# Interface chemistry of an antibody Fv designed against NsrR

The target is the HTH-type transcriptional repressor NsrR from Wohlfahrtiimonas.

Target sequence (residues cited without a prefix): MQLTQQTDYAFKTMIYVASYPDRLVNISEIANYYTISRSHLTKVIAKLNKQGYLTSIRGNQGGLKLGQNPLNINLGQLVRDFEDFPLIECFSSTNQCQVTPQCRIKRIMQDALKSFLQVLDGYCLADIISNPALIGLVRGE

Starting Fv (heavy chain H:, light chain L:, each numbered sequentially): VH: QVQLQESGPGLVKPSQTLSLTCSFSGFSFSVSHQGFGWIRQPSGKGLEWLAYIDDDGSTSYNPSLKSRLTISKDTSKNQVSLKITSVTAADTAVYFCARGPGDLLAYWGQGTLVTVSS VL: DIQMTQSTSSLSASVGDRVTITCRASQRIDYYLAWYQQKPGKAVKLLIYYAAYLASGVPSRFSGSGSGTDYTLTISSLQQEDFATYFCQQYYSPPFTFGQGTKLEIK

Modelled complex:
């Protein structure tokens, strides 16, 4: 199972913005830090804004800040907001499996996905930024 | 949401082992993916960090008491425990358990007083 | 071990005052500083984490700032319920030490 590039960029954006609690962050510094396309990052940030994870301040002195408290940003929910999980689609309505509607493989894969999301549901963005060993390396300070 | 409650003996004699338990209530809560700490406060004094157990089970101890401390999790009972061996009057304090994301202690119990006296 | 110093052990103030409490670390802790409030008979309450994030349910009159080794807690307009003891704590490197506390008393 592999998460999409949009989800990866969403995590990176949220971690970077959360690491600077005392200032606004501009898109260019995120794009430069992670070496990613500004145009793709703009699309991810628009979605994060729409879902309330970020707040954008417009203008010359503008930038990004978190729209929610890091304690309240659930990682499982963030992933659900960005992922369809096409893994289930292996036996999808567009290419129905001929075995049975009650195929054990489909049920097993659904259970695996549930378990994956349940693990993520146990963590919030504050878990990431409250681990100095990891976030110190990300910030490069 | 999640409530923490310390439980301890109240009174312990010198040289004995002090055992403390932190119990958790609140549906969907599991200790298996959470970090936990123990803190104490002698009467009229400041807070002293004692021990921490993180979400992968790794432990850290206050070096000044390290040889006397043991922190553990019991996921089947949804509990965290602290033991302090060879107690003296200096171990008389209110003991708190706390938890939170990463190394942050965001949510604290009410504390339980332990008195070490003969 | 990182030593945390709150230079003022007791502070007197009146309702409506702006209050600032300082905390200094013996080495850089890079925003890994929390502020706590303790009242007699109450659970310890997290106010501020990562130097500047307000914890859930904490009134906006509380704010935190600082970087490196020097950090402050500010109460912009003191309320009756704010008379308490305030502790800083670093959570950069174990042992996760506390400052000695600053007791905020009514004048």

All structures and binding effects described here are computed predictions, not measurements.

## 1. H:Leu104His and L:Tyr49Ser

H:Leu104His in CDR-H3 and L:Tyr49Ser in the framework give a large predicted loss. In the starting design, which remains the parent, L:Tyr49 lies against Asn69, Pro70 and Leu71, hydrogen-bonding to Asn69 and the Leu71 backbone, whereas H:Leu104 only grazes Ser130. The variant cannot be placed reliably, but removal of the well-engaged ring seems the likelier cause.

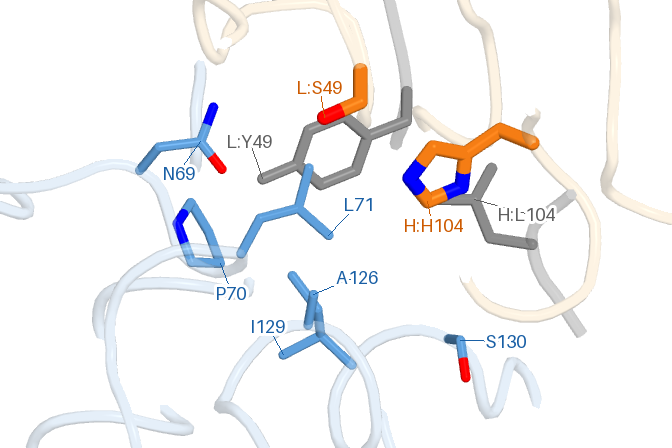
L:Tyr49Ser and H:Leu104His near Asn69, Leu71 and Ser130, with old side chains gray, new ones orange and target residues blue. In every panel, a dashed line is a polar contact in that particular model; the text follows the consensus of the predictions, so the two can differ.

## 2. H:Gly102Tyr and H:Leu104Thr

With H:Gly102Tyr and H:Leu104Thr in CDR-H3, predicted affinity is essentially unchanged, and neither is kept. The tyrosine reaches Asn131, but the glycine's backbone hydrogen bond to Asp127 disappears, and H:Pro101 withdraws from Leu71, Ala126 and Asp127. The threonine makes no lasting contact. New packing, including L:Tyr49 against Ala126, may offset these losses.

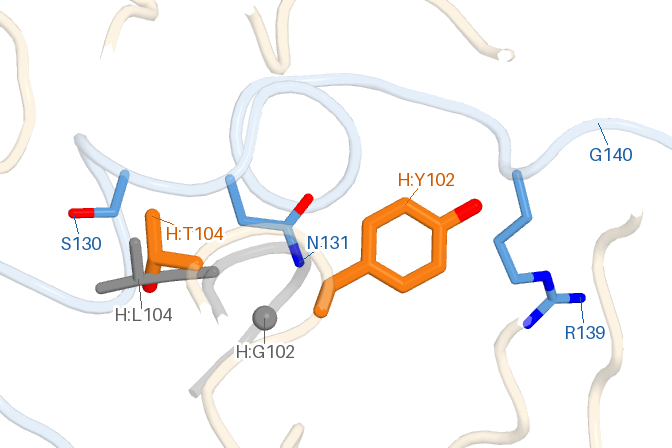
H:Gly102Tyr and H:Leu104Thr near Ser130 and Asn131, with the old binder superposed on the new pose.

## 3. H:His33Ser, L:Tyr31Lys and L:Ala55Val

Together, H:His33Ser (CDR-H1), L:Tyr31Lys (CDR-L1) and L:Ala55Val (CDR-L2) are predicted to impair binding severely, so the parent stands. There, L:Tyr31 hydrogen-bonds to Asp22 and rests against Arg139, while H:His33 and L:Ala55 brush Tyr123 and Asn69, respectively. No dependable complex emerges for the variant, and no single change can be blamed.

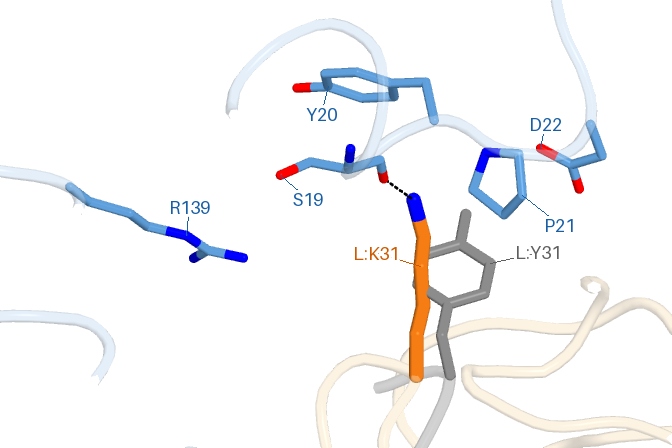
L:Tyr31Lys beside Ser19, Asp22 and Arg139.

## 4. H:Gly102Asn and L:Tyr32Ala

Pairing H:Gly102Asn with L:Tyr32Ala in CDR-L1 is predicted to be neutral, leaving the parent in place. Alanine retains Pro132 but gives up the tyrosine's contacts with Ile129, Ser130, Asn131 and Ile135. The asparagine may compensate by bonding to the Asp127 backbone and touching Asn131. H:Pro101 loses the same contacts as in step 2, suggesting that the neighboring glycine helps seat it.

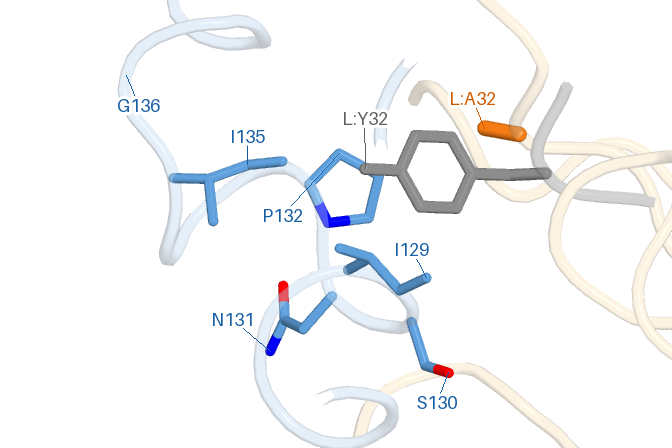
L:Tyr32Ala beside Ile129, Pro132 and Ile135.

## 5. H:Ala106Leu, L:Tyr31Lys and L:Tyr32His

H:Ala106Leu in CDR-H3, L:Tyr31Lys and L:Tyr32His yield a predicted gain and define the new parent. Leucine reaches Leu71, which alanine does not. Lysine exchanges the Asp22 and Arg139 contacts for a hydrogen bond to the Ser19 backbone, while histidine keeps Pro132 and the bond to the Ile129 backbone. L:Asp30 also no longer sits near Glu141, possibly easing repulsion. The contributions cannot be separated.

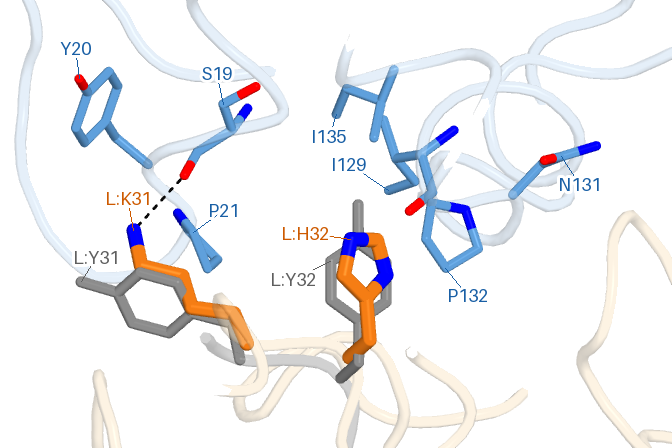
L:Tyr32His and L:Tyr31Lys near Ser19, Ile129 and Pro132.

## 6. L:Tyr50Glu and L:Tyr92Phe

After L:Tyr50Glu (CDR-L2) and L:Tyr92Phe (CDR-L3), predicted affinity decreases, and both are discarded. Phenylalanine preserves the Pro132 contact, but glutamate loses the ring's packing against Ser19 and Pro21. Salt bridges form from L:Glu50 to Arg139 and from L:Lys31 to Asp22, while hydrogen bonds to the Ser19 and Ser130 backbones vanish. Ion pairs, costly to desolvate, appear poor substitutes here.

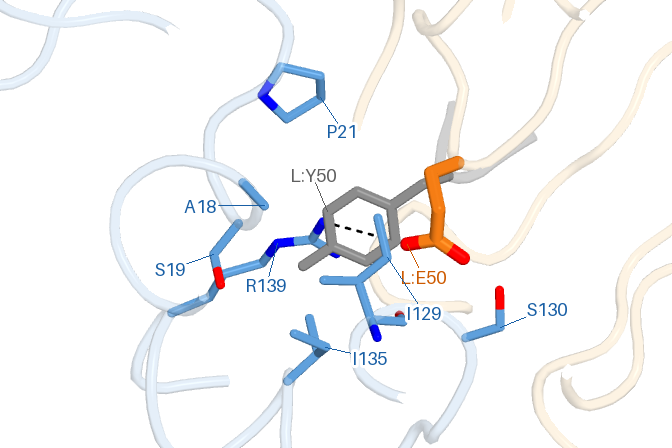
L:Tyr50Glu among Ser19, Pro21, Ile129 and Arg139.

## 7. H:Asp103Asn and H:Leu106Ala

H:Asp103Asn and the reversion H:Leu106Ala, both in CDR-H3, are predicted to improve binding and are carried forward. The main-chain hydrogen bond from H:103 to Ser130 persists, L:His32 now touches Ser130, and L:Ser56 bonds to Asn72. The leucine's contact with Leu71 is lost and appears dispensable. Removing the negative charge may help, although that change is not tested alone.

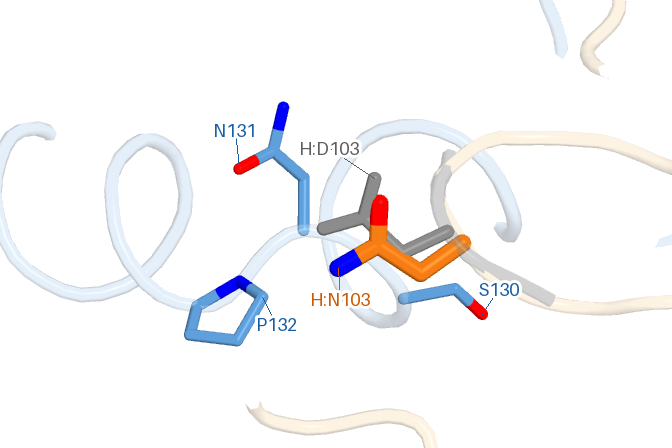
H:Asp103Asn beside Ser130, Asn131 and Pro132.

## 8. H:His33Tyr and L:Tyr53Lys

When H:His33Tyr accompanies L:Tyr53Lys in CDR-L2, predicted affinity decreases sharply, and the parent is retained. Its H:His33 hydrogen-bonds to Tyr123, while L:Tyr53 bonds to the Ala18 backbone and nestles among Pro21, Leu66, Pro70 and Ile129. A charged lysine probably suits this nonpolar patch poorly, though the variant gives no trustworthy structure to inspect.

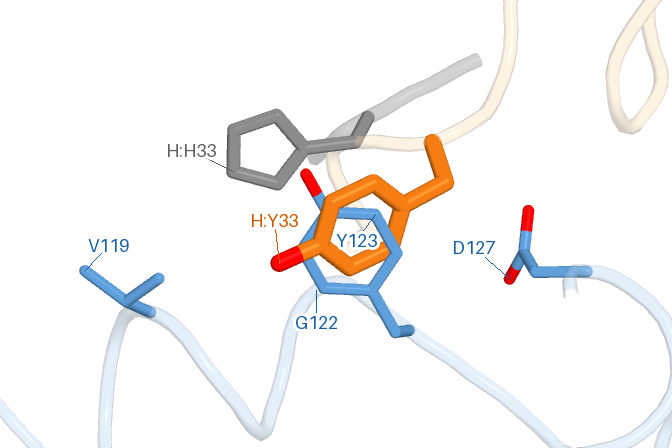
H:His33Tyr near Gly122 and Tyr123, with the variant superposed on the earlier design's pose.

## 9. H:His33Phe and L:Lys31Gly

H:His33Phe with L:Lys31Gly produces a predicted loss and is not adopted. Phenylalanine touches Tyr123 and Leu134 but cannot reproduce the histidine's hydrogen bond, although the H:Ser32 backbone now bonds to Tyr123. Glycine forfeits the Ser19 bond and scarcely reaches Arg139. Losing either polar side chain could account for the result.

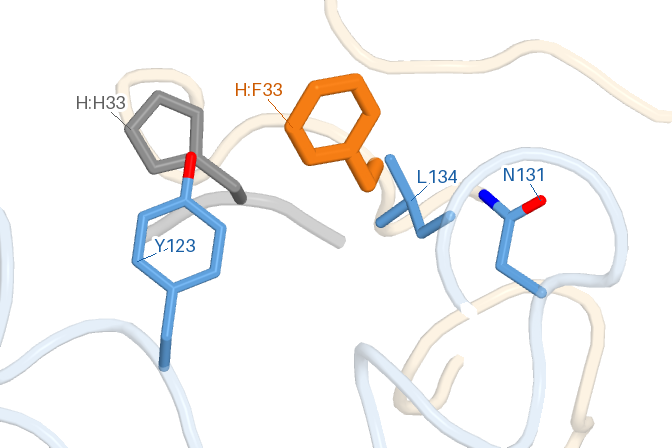
H:His33Phe near Tyr123 and Leu134, with the old binder superposed on the new pose.

## 10. H:Gln34His and H:Asn103Tyr

With H:Gln34His in CDR-H1 and H:Asn103Tyr, predicted affinity increases, and this variant becomes the parent. The tyrosine keeps the main-chain bond to Ser130 and adds packing against Pro132, a favorable partner for aromatic rings. This is the more visible explanation, since neither residue at H:34 steadily touches the target, but an indirect contribution from histidine remains possible.

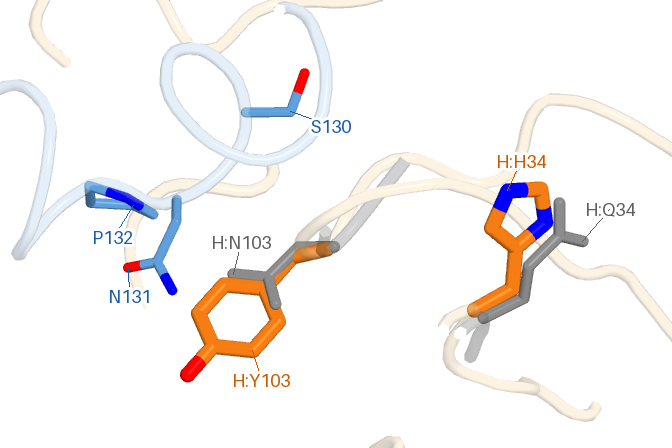
H:Asn103Tyr and H:Gln34His, shown with Ser130, Asn131 and Pro132.

## 11. H:Ser28Pro and L:Asp30Tyr

H:Ser28Pro (CDR-H1) and L:Asp30Tyr (CDR-L1) are predicted to impair binding and are dropped. Neither original residue engages the target consistently, nor does the new proline. The tyrosine meets Glu141 and H:Phe29 gains Gln118 and Asp121, while H:Pro101 loses Cys124. These contacts do not clearly explain the outcome.

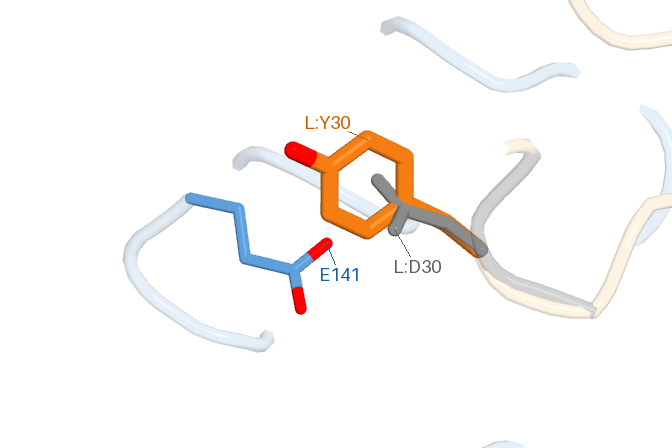
L:Asp30Tyr beside Glu141.

## 12. H:His33Tyr and L:His32Phe

H:His33Tyr and L:His32Phe leave predicted affinity about level, so the parent stays. Tyrosine adds Val119 but loses the hydrogen bond to Tyr123, which H:Asp55 now supplies. Phenylalanine extends from Pro132 to Ser130, Asn131 and Ile135, without net benefit for the pair. The tolerance of H:Tyr33 here points toward L:Tyr53Lys as the main liability in step 8.

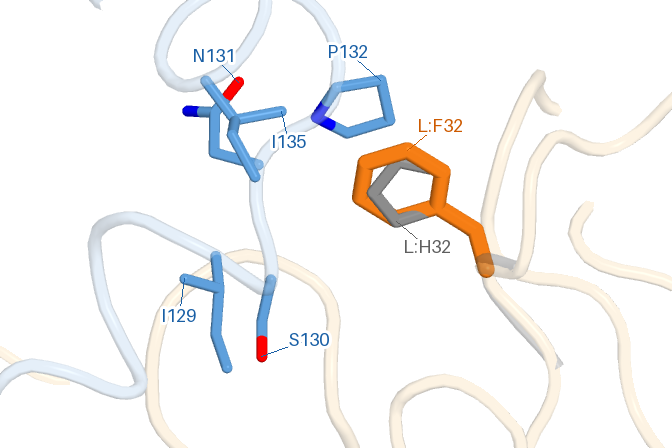
L:His32Phe beside Ser130, Asn131, Pro132 and Ile135.

## 13. L:Tyr53Phe and L:Tyr91Arg

Combining L:Tyr53Phe with L:Tyr91Arg in CDR-L3 brings a large predicted loss, and neither is kept. Phenylalanine lacks the hydroxyl needed for the side-chain bond to the Ala18 backbone, and arginine puts a flexible cation where a ring rests against Ser130. Either could be responsible, and the variant's placement is too uncertain to distinguish them.

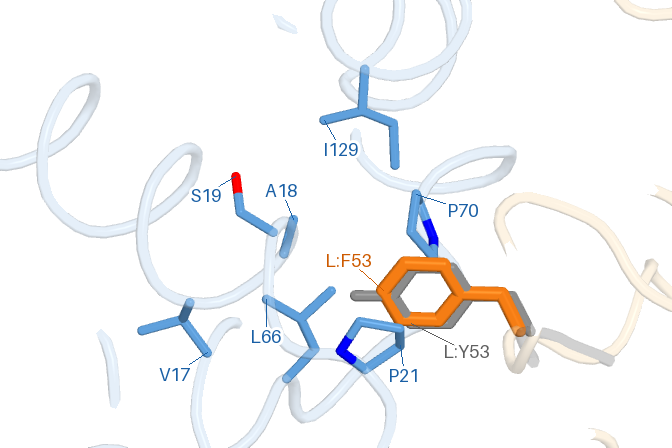
L:Tyr53Phe among Ala18, Pro21, Leu66, Pro70 and Ile129.

## 14. H:Ser30Leu, H:His33Tyr and L:Lys31Ile

On introducing H:Ser30Leu in CDR-H1, H:His33Tyr and L:Lys31Ile, predicted affinity decreases steeply, and the parent stands. Leucine only skims Asp121 and Gly122, and tyrosine keeps the histidine's packing without its Tyr123 bond. Isoleucine trades the Ser19 bond for contacts with Pro21, Ile135 and Arg139. Although H:Phe29 gains packing, H:Tyr103 loses Ser130 and Pro132, and H:Pro101 loses Ala126, suggesting that the added bulk unseats CDR-H3.

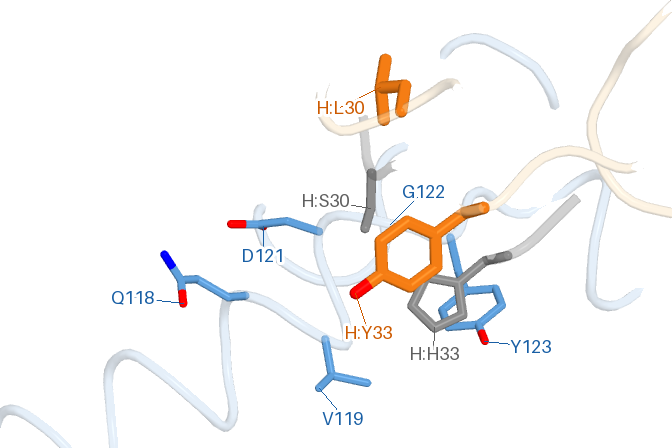
H:His33Tyr and H:Ser30Leu near Asp121, Gly122 and Tyr123.

## 15. H:His34Gln, H:Gly57Asp and L:His32Tyr

The reversions H:His34Gln and L:His32Tyr, together with H:Gly57Asp in CDR-H2, give a predicted loss and are set aside. Tyrosine adds Ser130 and Asn131 to the Pro132 contact, and H:Asp55 bonds to Tyr123. Neither changed heavy-chain position has a persistent target contact before or after. The contacts leave the loss unexplained, though altered loop conformation is conceivable.

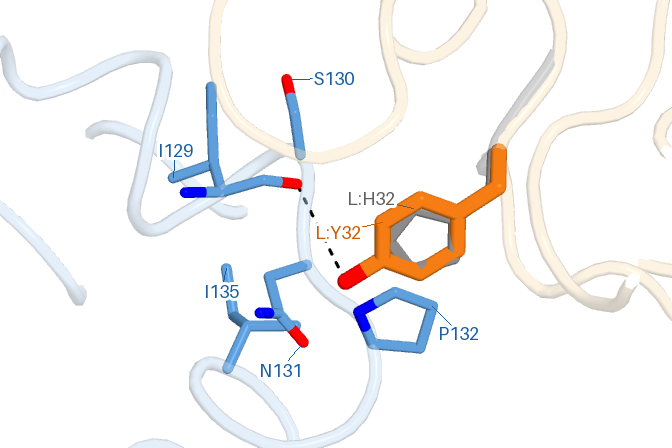
L:His32Tyr beside Ser130, Asn131 and Pro132.

## The resulting design and what the predictions favor

The best design is that of step 10, which differs from the start by H:Gln34His, H:Asp103Tyr, L:Tyr31Lys and L:Tyr32His. Its overall predicted gain is large, and its interface is modelled with moderate confidence.

Final sequence: VH: QVQLQESGPGLVKPSQTLSLTCSFSGFSFSVSHHGFGWIRQPSGKGLEWLAYIDDDGSTSYNPSLKSRLTISKDTSKNQVSLKITSVTAADTAVYFCARGPGYLLAYWGQGTLVTVSS VL: DIQMTQSTSSLSASVGDRVTITCRASQRIDKHLAWYQQKPGKAVKLLIYYAAYLASGVPSRFSGSGSGTDYTLTISSLQQEDFATYFCQQYYSPPFTFGQGTKLEIK

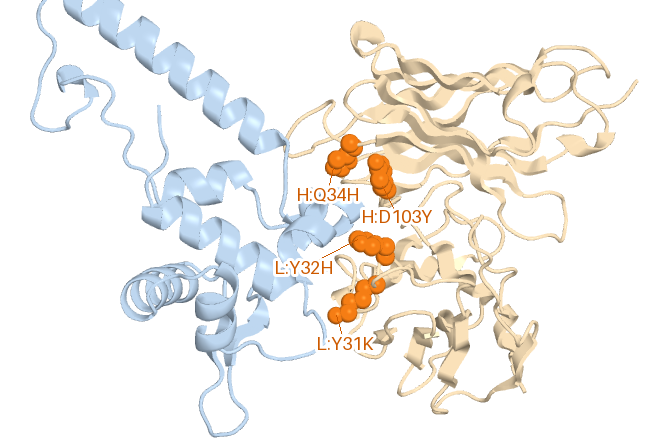
The final complex, with the target pale blue, the binder pale orange and side chains that differ from the start as orange spheres.

Because every step combines changes, preferences at single positions are inferences. The predictions favor a core of light-chain tyrosines: L:Tyr49 against Asn69 to Leu71, L:Tyr50 over Ser19, Pro21 and Ile129, and L:Tyr53 in the nonpolar patch beside Ala18. In CDR-H3, they favor H:Pro101 seated by H:Gly102, followed by an uncharged aromatic residue at H:103 that reaches Pro132. L:Tyr91 and a ring at L:92 complete the packing against Ser130 and Pro132.

Around this core, hydrogen-bonding side chains fare well, notably L:Lys31 toward the Ser19 backbone and H:His33 toward Tyr123, while L:32 tolerates several sizes. The predictions disfavor small or charged replacements for the core tyrosines, salt bridges gained at the expense of packing and backbone hydrogen bonds, and peripheral bulk that loosens the CDR-H3 contacts.